Substitutions in a minibinder against a Micrococcaceae DUF2019 domain-containing protein

The starting design was a 77-residue minibinder with four helices, set against a mostly helical face of a DUF2019 domain-containing protein from Micrococcaceae. All structures and binding outcomes described here were computed predictions, and none was measured.

Target sequence: MNPDDLRMWTNAYVVELEATDSIPLASDTRARRWNKHVHRMQRAQLELRKSPAGRAAITAMIAHPVPTVAQWSAAHSLFWAESEARTYLTALASSGGVGALEAKMVLREFDVGRLQMDSEPKHL

Starting binder sequence: MDKLEEFVEKLKEEIKEKVKEGNEEEVEKALEEKKEEIKEFEKGSWMPGFMIGIEDLEEAFQYFLKNLAKYILEKIK

This is the structural model for those sequences.
């Protein structure tokens, strides 16, 4: 992957995940807006995961200060950086805070072979 | 004190008749009636469905409720 494409897809990955946090909880259009951002992020993830540099860029996002970015990137990184992803998700699962149950669910689905993070977005 | 466990205990008490029945589907239905309270606890950070390959927020929320029902029932064994 050339450096311009790497920067573009990495930026899209982060920006779209951050945008899901900006949707008001009470918005009548929340589901539609969330789905749109997630589908755009998924496109970026599919491009990034094609190369070692793109996979490493996602894994580096586990340290991102925005929790949504860290959580999603940890889930994606299970497939190429399992030890780092597991460390993050296990700590989150044990924290007893927001996201703990989700981290337990992600780890369980991965451990039983049901976790799939490589699907094409169905529509935009 | 674990905030997730405190929240789960609160939900168990609010729906205790369904929890006593032990039926996962009935617990899930009862949790749907509490969906606004559950969404408020999560404060809009709801990503569970996509982390498991579901790219639709409402479908992801239903998957989360199903697993929350399982979690609640496992806690009463």
């Amino acid at each position: 992957m050339n450096p311009d494409d790497l920067r573009m897809w990495t930026n899209a990955y982060v920006v779209e995940l951050e945008a899901t946090d900006s949707i008001p909880l009470a918005s009548d259009t929340r589901a539609r807006r969330w789905n749109k951002h997630v589908h755009r992020m998924q496109r970026a993830q599919l491009e990034l995961r094609k190369s070692p540099a793109g996979r490493a860029a996602i894994t580096a996002m586990i340290a991102h200060p925005v929790p949504t970015v860290a959580q999603w990137s940890a889930a994606h990184s299970l497939f190429w950086a399992e030890s780092e992803a597991r460390t993050y998700l296990t700590a989150l699962a044990s924290s007893g805070g927001v996201g703990a149950l989700e981290a337990k669910m992600v780890l369980r689905e991965f451990d039983v072979g049901r976790l799939q993070m490589d699907s094409e977005p169905k529509h935009l | 004190m674990d905030k997730l466990e405190e929240f789960v205990e609160k939900l168990k008490e609010e729906i205790k008749e369904k929890v006593k029945e032990g039926n996962e589907e009935e617990v899930e239905k009862a949790l749907e009636e509490k969906k606004e309270e559950i969404k408020e606890f999560e404060k809009g950070s709801w990503m569970p469905g996509f982390m498991i390959g579901i790219e639709d927020l409402e479908e992801a929320f239903q998957y989360f409720l199903k697993n929350l029902a399982k979690y609640i029932l496992e806690k009463i064994k």

The binder's third helix lay at the centre, with P48 on target E102 and M105, F50 on target W34, V38 and W72, and M51 on target W72, A75 and V106. Binder E55, D56 and L57 followed the target helix running from R30 to H39. The fourth helix laid F64, L68 and Y71 on target L101, while the binder's N-terminus hydrogen-bonded to the backbone of target G96. Each mutant was made from the best design so far, called the template.

The F41L and D56E mutant, set against the template, was predicted to be a weaker binder. Binder D56 had hydrogen-bonded to target N35, whereas glutamate, one carbon longer, found no steady partner. Position 41 lost its faint contact with target V98, the pose shifted, and the backbone bonds to target G96 disappeared. The shorter acid may have suited N35 better, although either substitution could have been responsible.

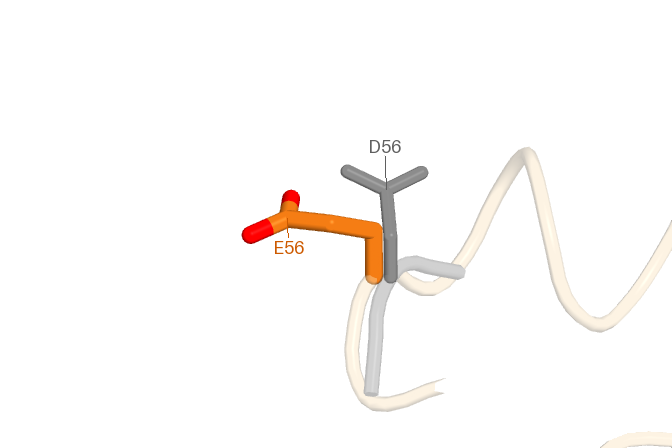
D56E, with the old binder laid onto the new pose, the old side chain gray and the new one orange; target residues, blue in close-ups, are too distant to appear here. The close-ups each come from a single predicted structure, whose polar contacts are dashed; the text counts only contacts that most of the models share.

Swapping in W46Y and P48V was expected to leave an about equally good binder. Tyrosine rested on target W34, which the tryptophan had only grazed, and valine kept proline's packing against target E102 and M105. The pose shifted, giving binder E42 a salt bridge to target R30 but loosening the N-terminus from target G96. Gains and losses may have cancelled, and the template was kept.

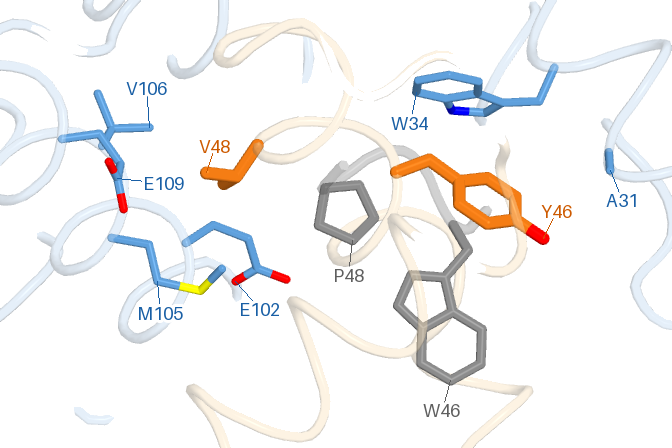
W46Y and P48V near target W34, E102 and M105, with the old binder laid onto the new pose.

L4Q and M51Q rendered the binder less potent than the template in the prediction. Binder M51 had nestled against target W72, A75 and V106, while glutamine only brushed target V106 and L115, probably because an amide was a poor match for that nonpolar patch. Binder Q4 hydrogen-bonded to the backbone of target L101 but gave up leucine's packing and its bond to target G96.

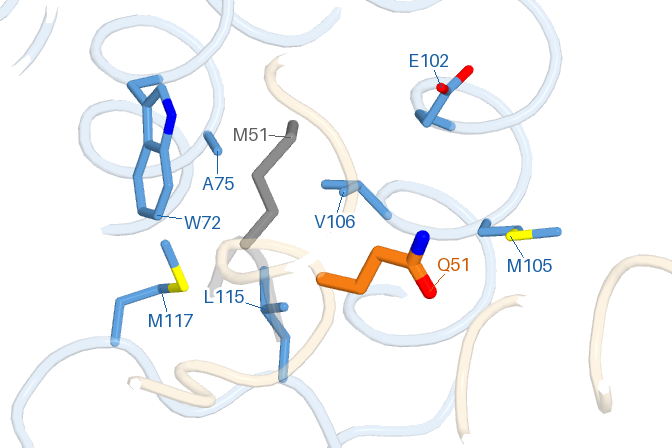
M51Q among target W72, A75, V106 and L115.

Carrying L4F and K39E, the modelled complex appeared less stable than the template. Phenylalanine still reached target L101, but binder residues 3 and 4 lost their backbone bonds to target G96. Position 39 only skimmed target L25 with either charge. Both replacements of L4 had thus coincided with release of G96, suggesting that leucine fitted this edge better.

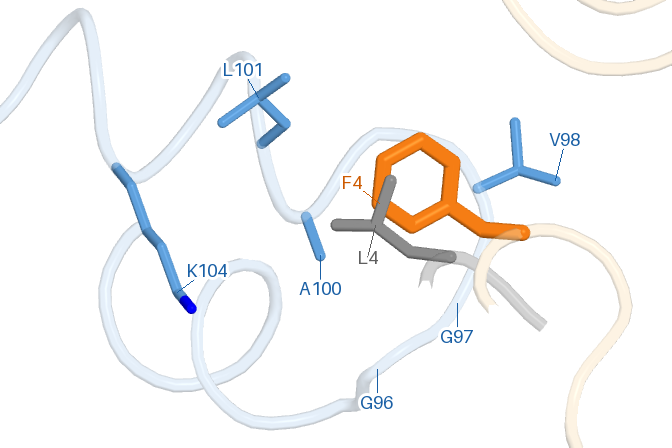
L4F beside target G96, A100 and L101.

The W46L and F50W mutant was computed to be roughly equivalent to the template as a binder. Binder F50 had touched target W34, V38 and W72, and the larger tryptophan retained only W72. Position 46 stayed marginal, while binder L4 picked up target A100. Neither substitution was carried forward.

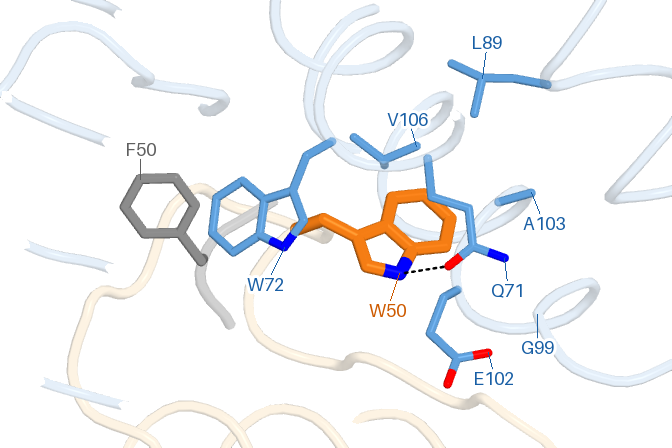
F50W near target Q71, W72 and V106, with the old binder laid onto the new pose.

Swapping in L57E and N67E was predicted to leave a far stronger binder. Binder L57 had lain against target R30, and glutamate made this a salt bridge while preserving contact with target A31, W34 and N35. At position 67, a hydrogen bond to target R108 likewise became a salt bridge, with packing on target M105 intact. Pairing an acid with each arginine plausibly explained the gain, though their shares could not be separated. This mutant became the template.

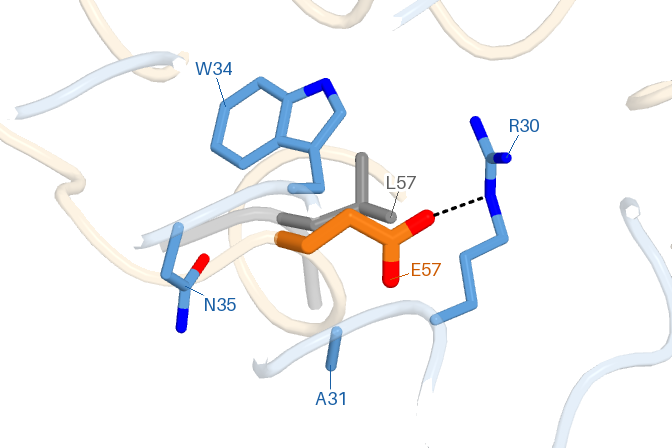
L57E with target R30, A31, W34 and N35.

G44A and F50W made the binder's predicted potency far lower than the new template's. The backbone of binder G44 had hydrogen-bonded to target R30 and W34, and alanine made neither bond. Neighbouring S45 and W46 also lost bonds to the target, although W50 kept most of phenylalanine's contacts. The loop may have needed glycine's flexibility, or the bulkier ring may have displaced it.

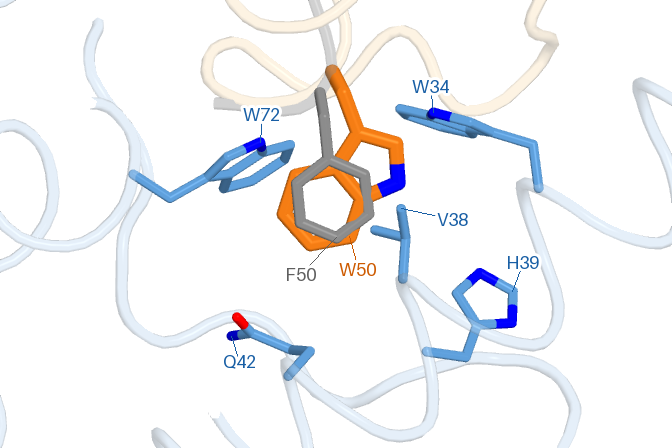
F50W against target W34, V38, Q42 and W72.

Carrying G44D and F64A, the complex appeared far less stable in the prediction, and the binder could not be placed reliably. In the template, G44 had bonded to target R30 and W34, and F64 had covered target L101, E102 and M105. Restricting the loop and removing a large ring were both plausible costs, but there were no dependable new contacts to judge by.

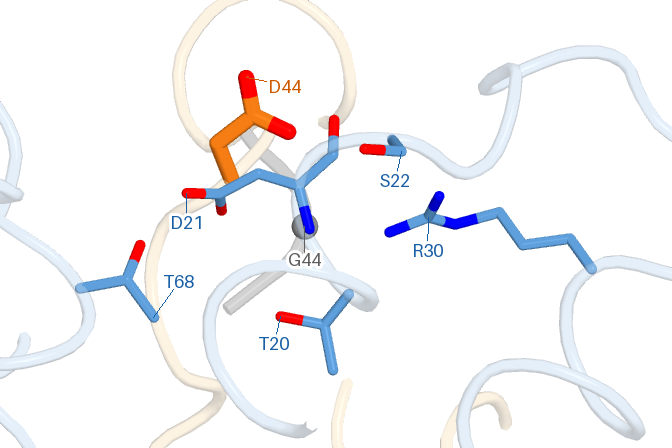
G44D near target D21, S22 and R30, with the mutant laid onto the earlier design's pose.

The E40K and F50W mutant, set against the template, was a far weaker predicted binder. Lysine mostly withdrew from target L25, where E40 had rested. W50 retained all of phenylalanine's partners, yet binder G44 lost its bond to target R30, and binder S45 its bonds to target W34 and E102. The loop had therefore loosened even with its glycine present.

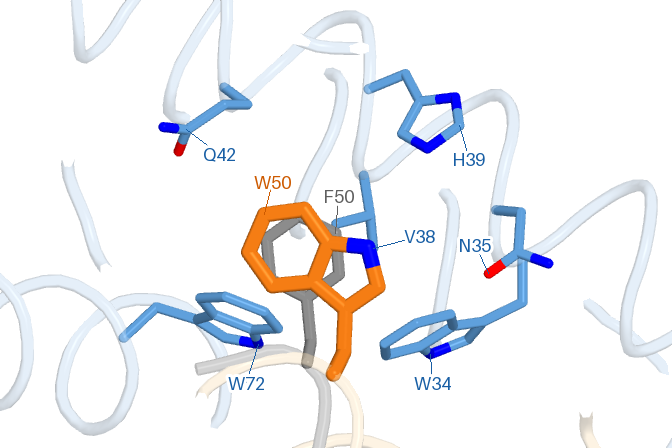
F50W among target W34, V38, H39, Q42 and W72.

Swapping in E42A and K43G was expected to leave a stronger binder. Binder E42 had hydrogen-bonded to the backbone of target G99, but it had also pressed against target E102, another acid. Alanine removed both interactions, and relief of the repulsion may have outweighed the lost bond. Position 43 touched the target only lightly before and after, though glycine could have helped the loop settle. Binder S45 gained a hydrogen bond to target W72, and binder M47 reached target V106. Both substitutions entered the template.

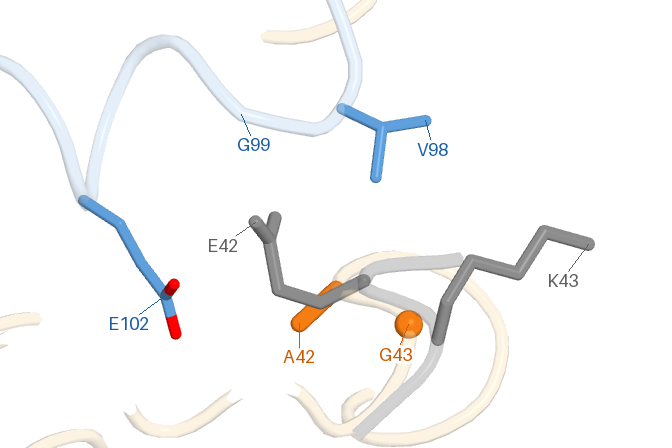
E42A and K43G beside target V98, G99 and E102.

A42S and P48K rendered the modelled binder far less potent than this template. Binder P48 had fitted against target E102, M105 and V106, whereas lysine scarcely met E102 despite its opposite charge. Binder S45 and W46 lost their bonds to target W72 and E102, respectively. Serine grazed target V98 much as alanine had, so the contacts pointed more toward the long, charged side chain at 48.

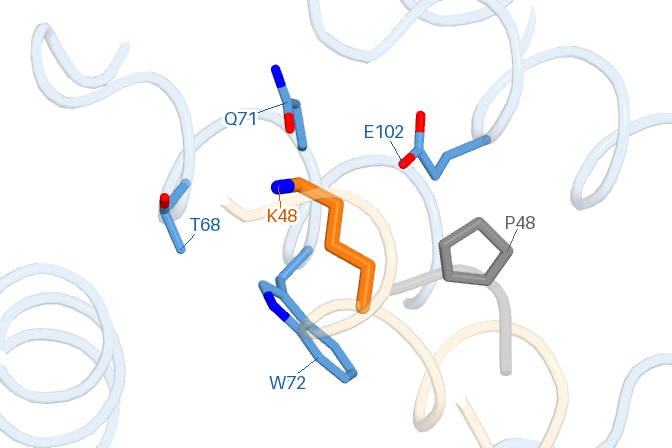
P48K near target Q71, W72 and E102, with the old binder laid onto the new pose.

Carrying P48A and F50Y, the computed complex appeared less stable than the template. Alanine kept target M105 and made a backbone bond to target E102, but no longer reached target V106. Tyrosine preserved the ring's contacts and added target H39. Several contacts were traded elsewhere, so thinner packing at 48 was only one possible cause.

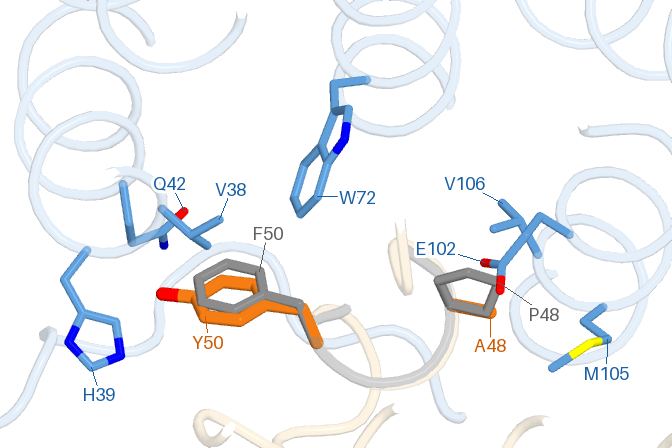
F50Y and P48A with target V38, H39, W72, E102 and M105.

The D56Q and E58K mutant was predicted to bind far more weakly than the template, and its position on the target was uncertain. Binder D56 had bonded to target N35, while E58 had only brushed target A31. Removing two acids and adding a lysine may have made this stretch less suited to the area around target R30.

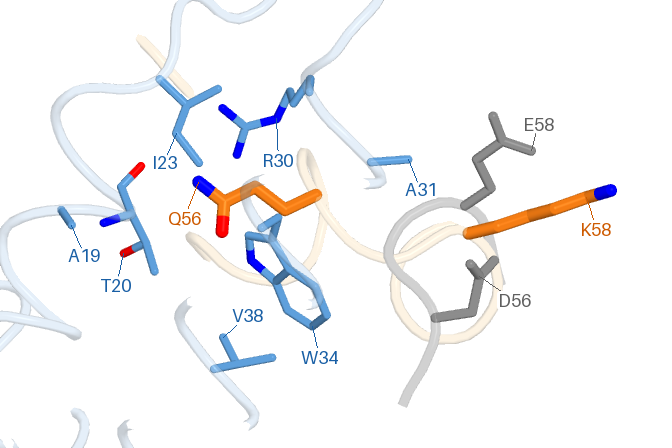
D56Q and E58K near target R30, A31 and W34, with the mutant laid onto the earlier design's pose.

Swapping in F41M and I76S left a far weaker binder in the prediction. Binder F41 had only skimmed target G97 and V98, and I76 target R108. Methionine still grazed V98, serine made no lasting contact, and binder Y71 slipped off target K104. These small changes did not explain so large a loss.

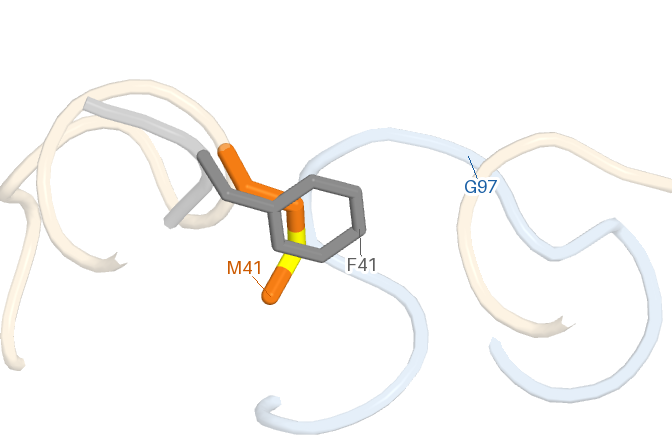
F41M beside target G97.

P48R and E55S were expected to render the binder far less potent than the template. Arginine, like lysine before it, gave up proline's packing on target M105 and V106, and binder S45 and W46 again lost hydrogen bonds. Serine at 55 kept the backbone bond to target H39 but no longer packed against it. The result strengthened the inference that position 48 suited a compact residue.

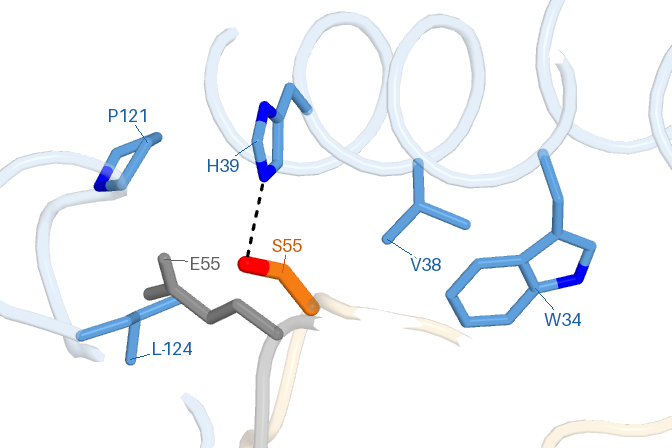
E55S near target V38, H39 and P121.

Carrying A42S and F50W, the modelled complex appeared far less stable than the template. Serine made only glancing contacts, and tryptophan added target H39 to phenylalanine's partners. However, binder E55 lost its backbone bond to H39, and binder S45 its bonds to target W34 and W72. The S45 bond to W34 had now vanished in all three weakened F50W mutants, hinting at crowding, although F50W had been tolerated alongside W46L in the starting design.

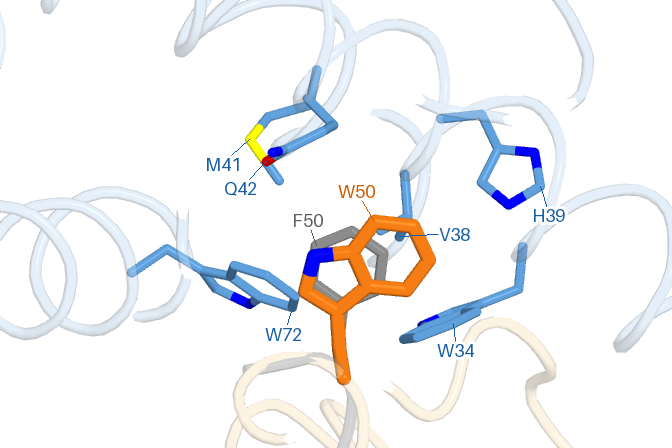
F50W with target W34, H39, Q42 and W72.

The M47Y and E55I mutant, set against the template, was computed to be a far weaker binder. Binder M47 had lain among target Q71, W72, A75 and V106, while tyrosine rested on target E102 instead, and the binder loop let go of target W34. Isoleucine kept the contacts with target H39 and added target P121. A rigid ring seemed a poor replacement for flexible methionine, though it was not tested alone.

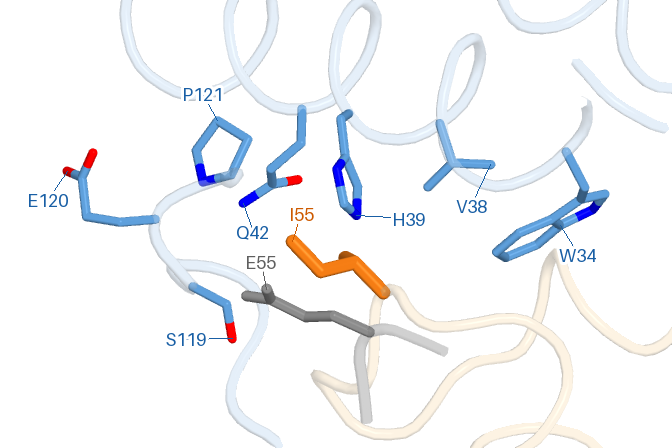
E55I beside target H39, Q42 and P121.

Swapping in F41V and F64Y was predicted to leave a far weaker binder. Tyrosine held target L101 and E102 but lost target M105, perhaps because its hydroxyl needed extra room, and binder L4 stopped packing on target G96 and L101. Valine at 41 remained peripheral. Every mutant replacing F41 had fared worse, so that ring may have supported the binder's own fold, but each had carried a second substitution.

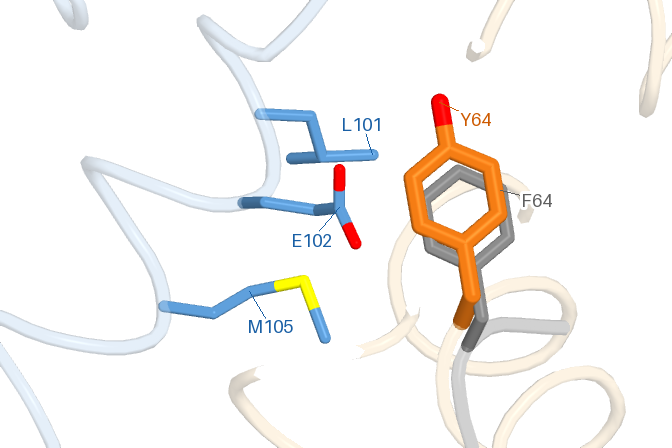
F64Y against target L101, E102 and M105.

The best design overall carried E42A, K43G, L57E and E67 in place of N67. It was predicted to bind far better than the starting design, with a confidently modelled interface.

Final binder sequence: MDKLEEFVEKLKEEIKEKVKEGNEEEVEKALEEKKEEIKEFAGGSWMPGFMIGIEDEEEAFQYFLKELAKYILEKIK

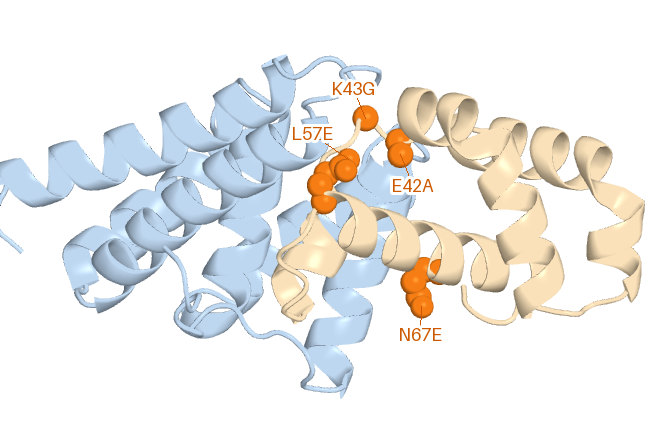
The whole final complex, with the target pale blue, the binder pale orange and the side chains that differ from the start as orange spheres.

Because substitutions came in pairs, preferences at single positions remained inferences. The predictions favored a nonpolar centre on the binder: methionines at 47 and 51 against target W72 and A75, phenylalanine at 50 against target W34, V38 and W72, and a compact residue at 48, proline or possibly valine, against target M105. They also favored keeping binder L4 and F64, which joined L68 and Y71 around target L101.

Around that centre, the predictions favored glutamates at binder 57 and 67 facing target R30 and R108, and alanine and glycine at 42 and 43, which took an acid away from target E102. The best design kept binder D56 on target N35 and the loop from G44 to W46 hydrogen-bonded to the target. The predictions argued against long basic residues at 48, glutamine at 51, tyrosine at 47, larger rings at 50 in the improved templates, and replacement of binder L4, F41, G44, D56 or F64.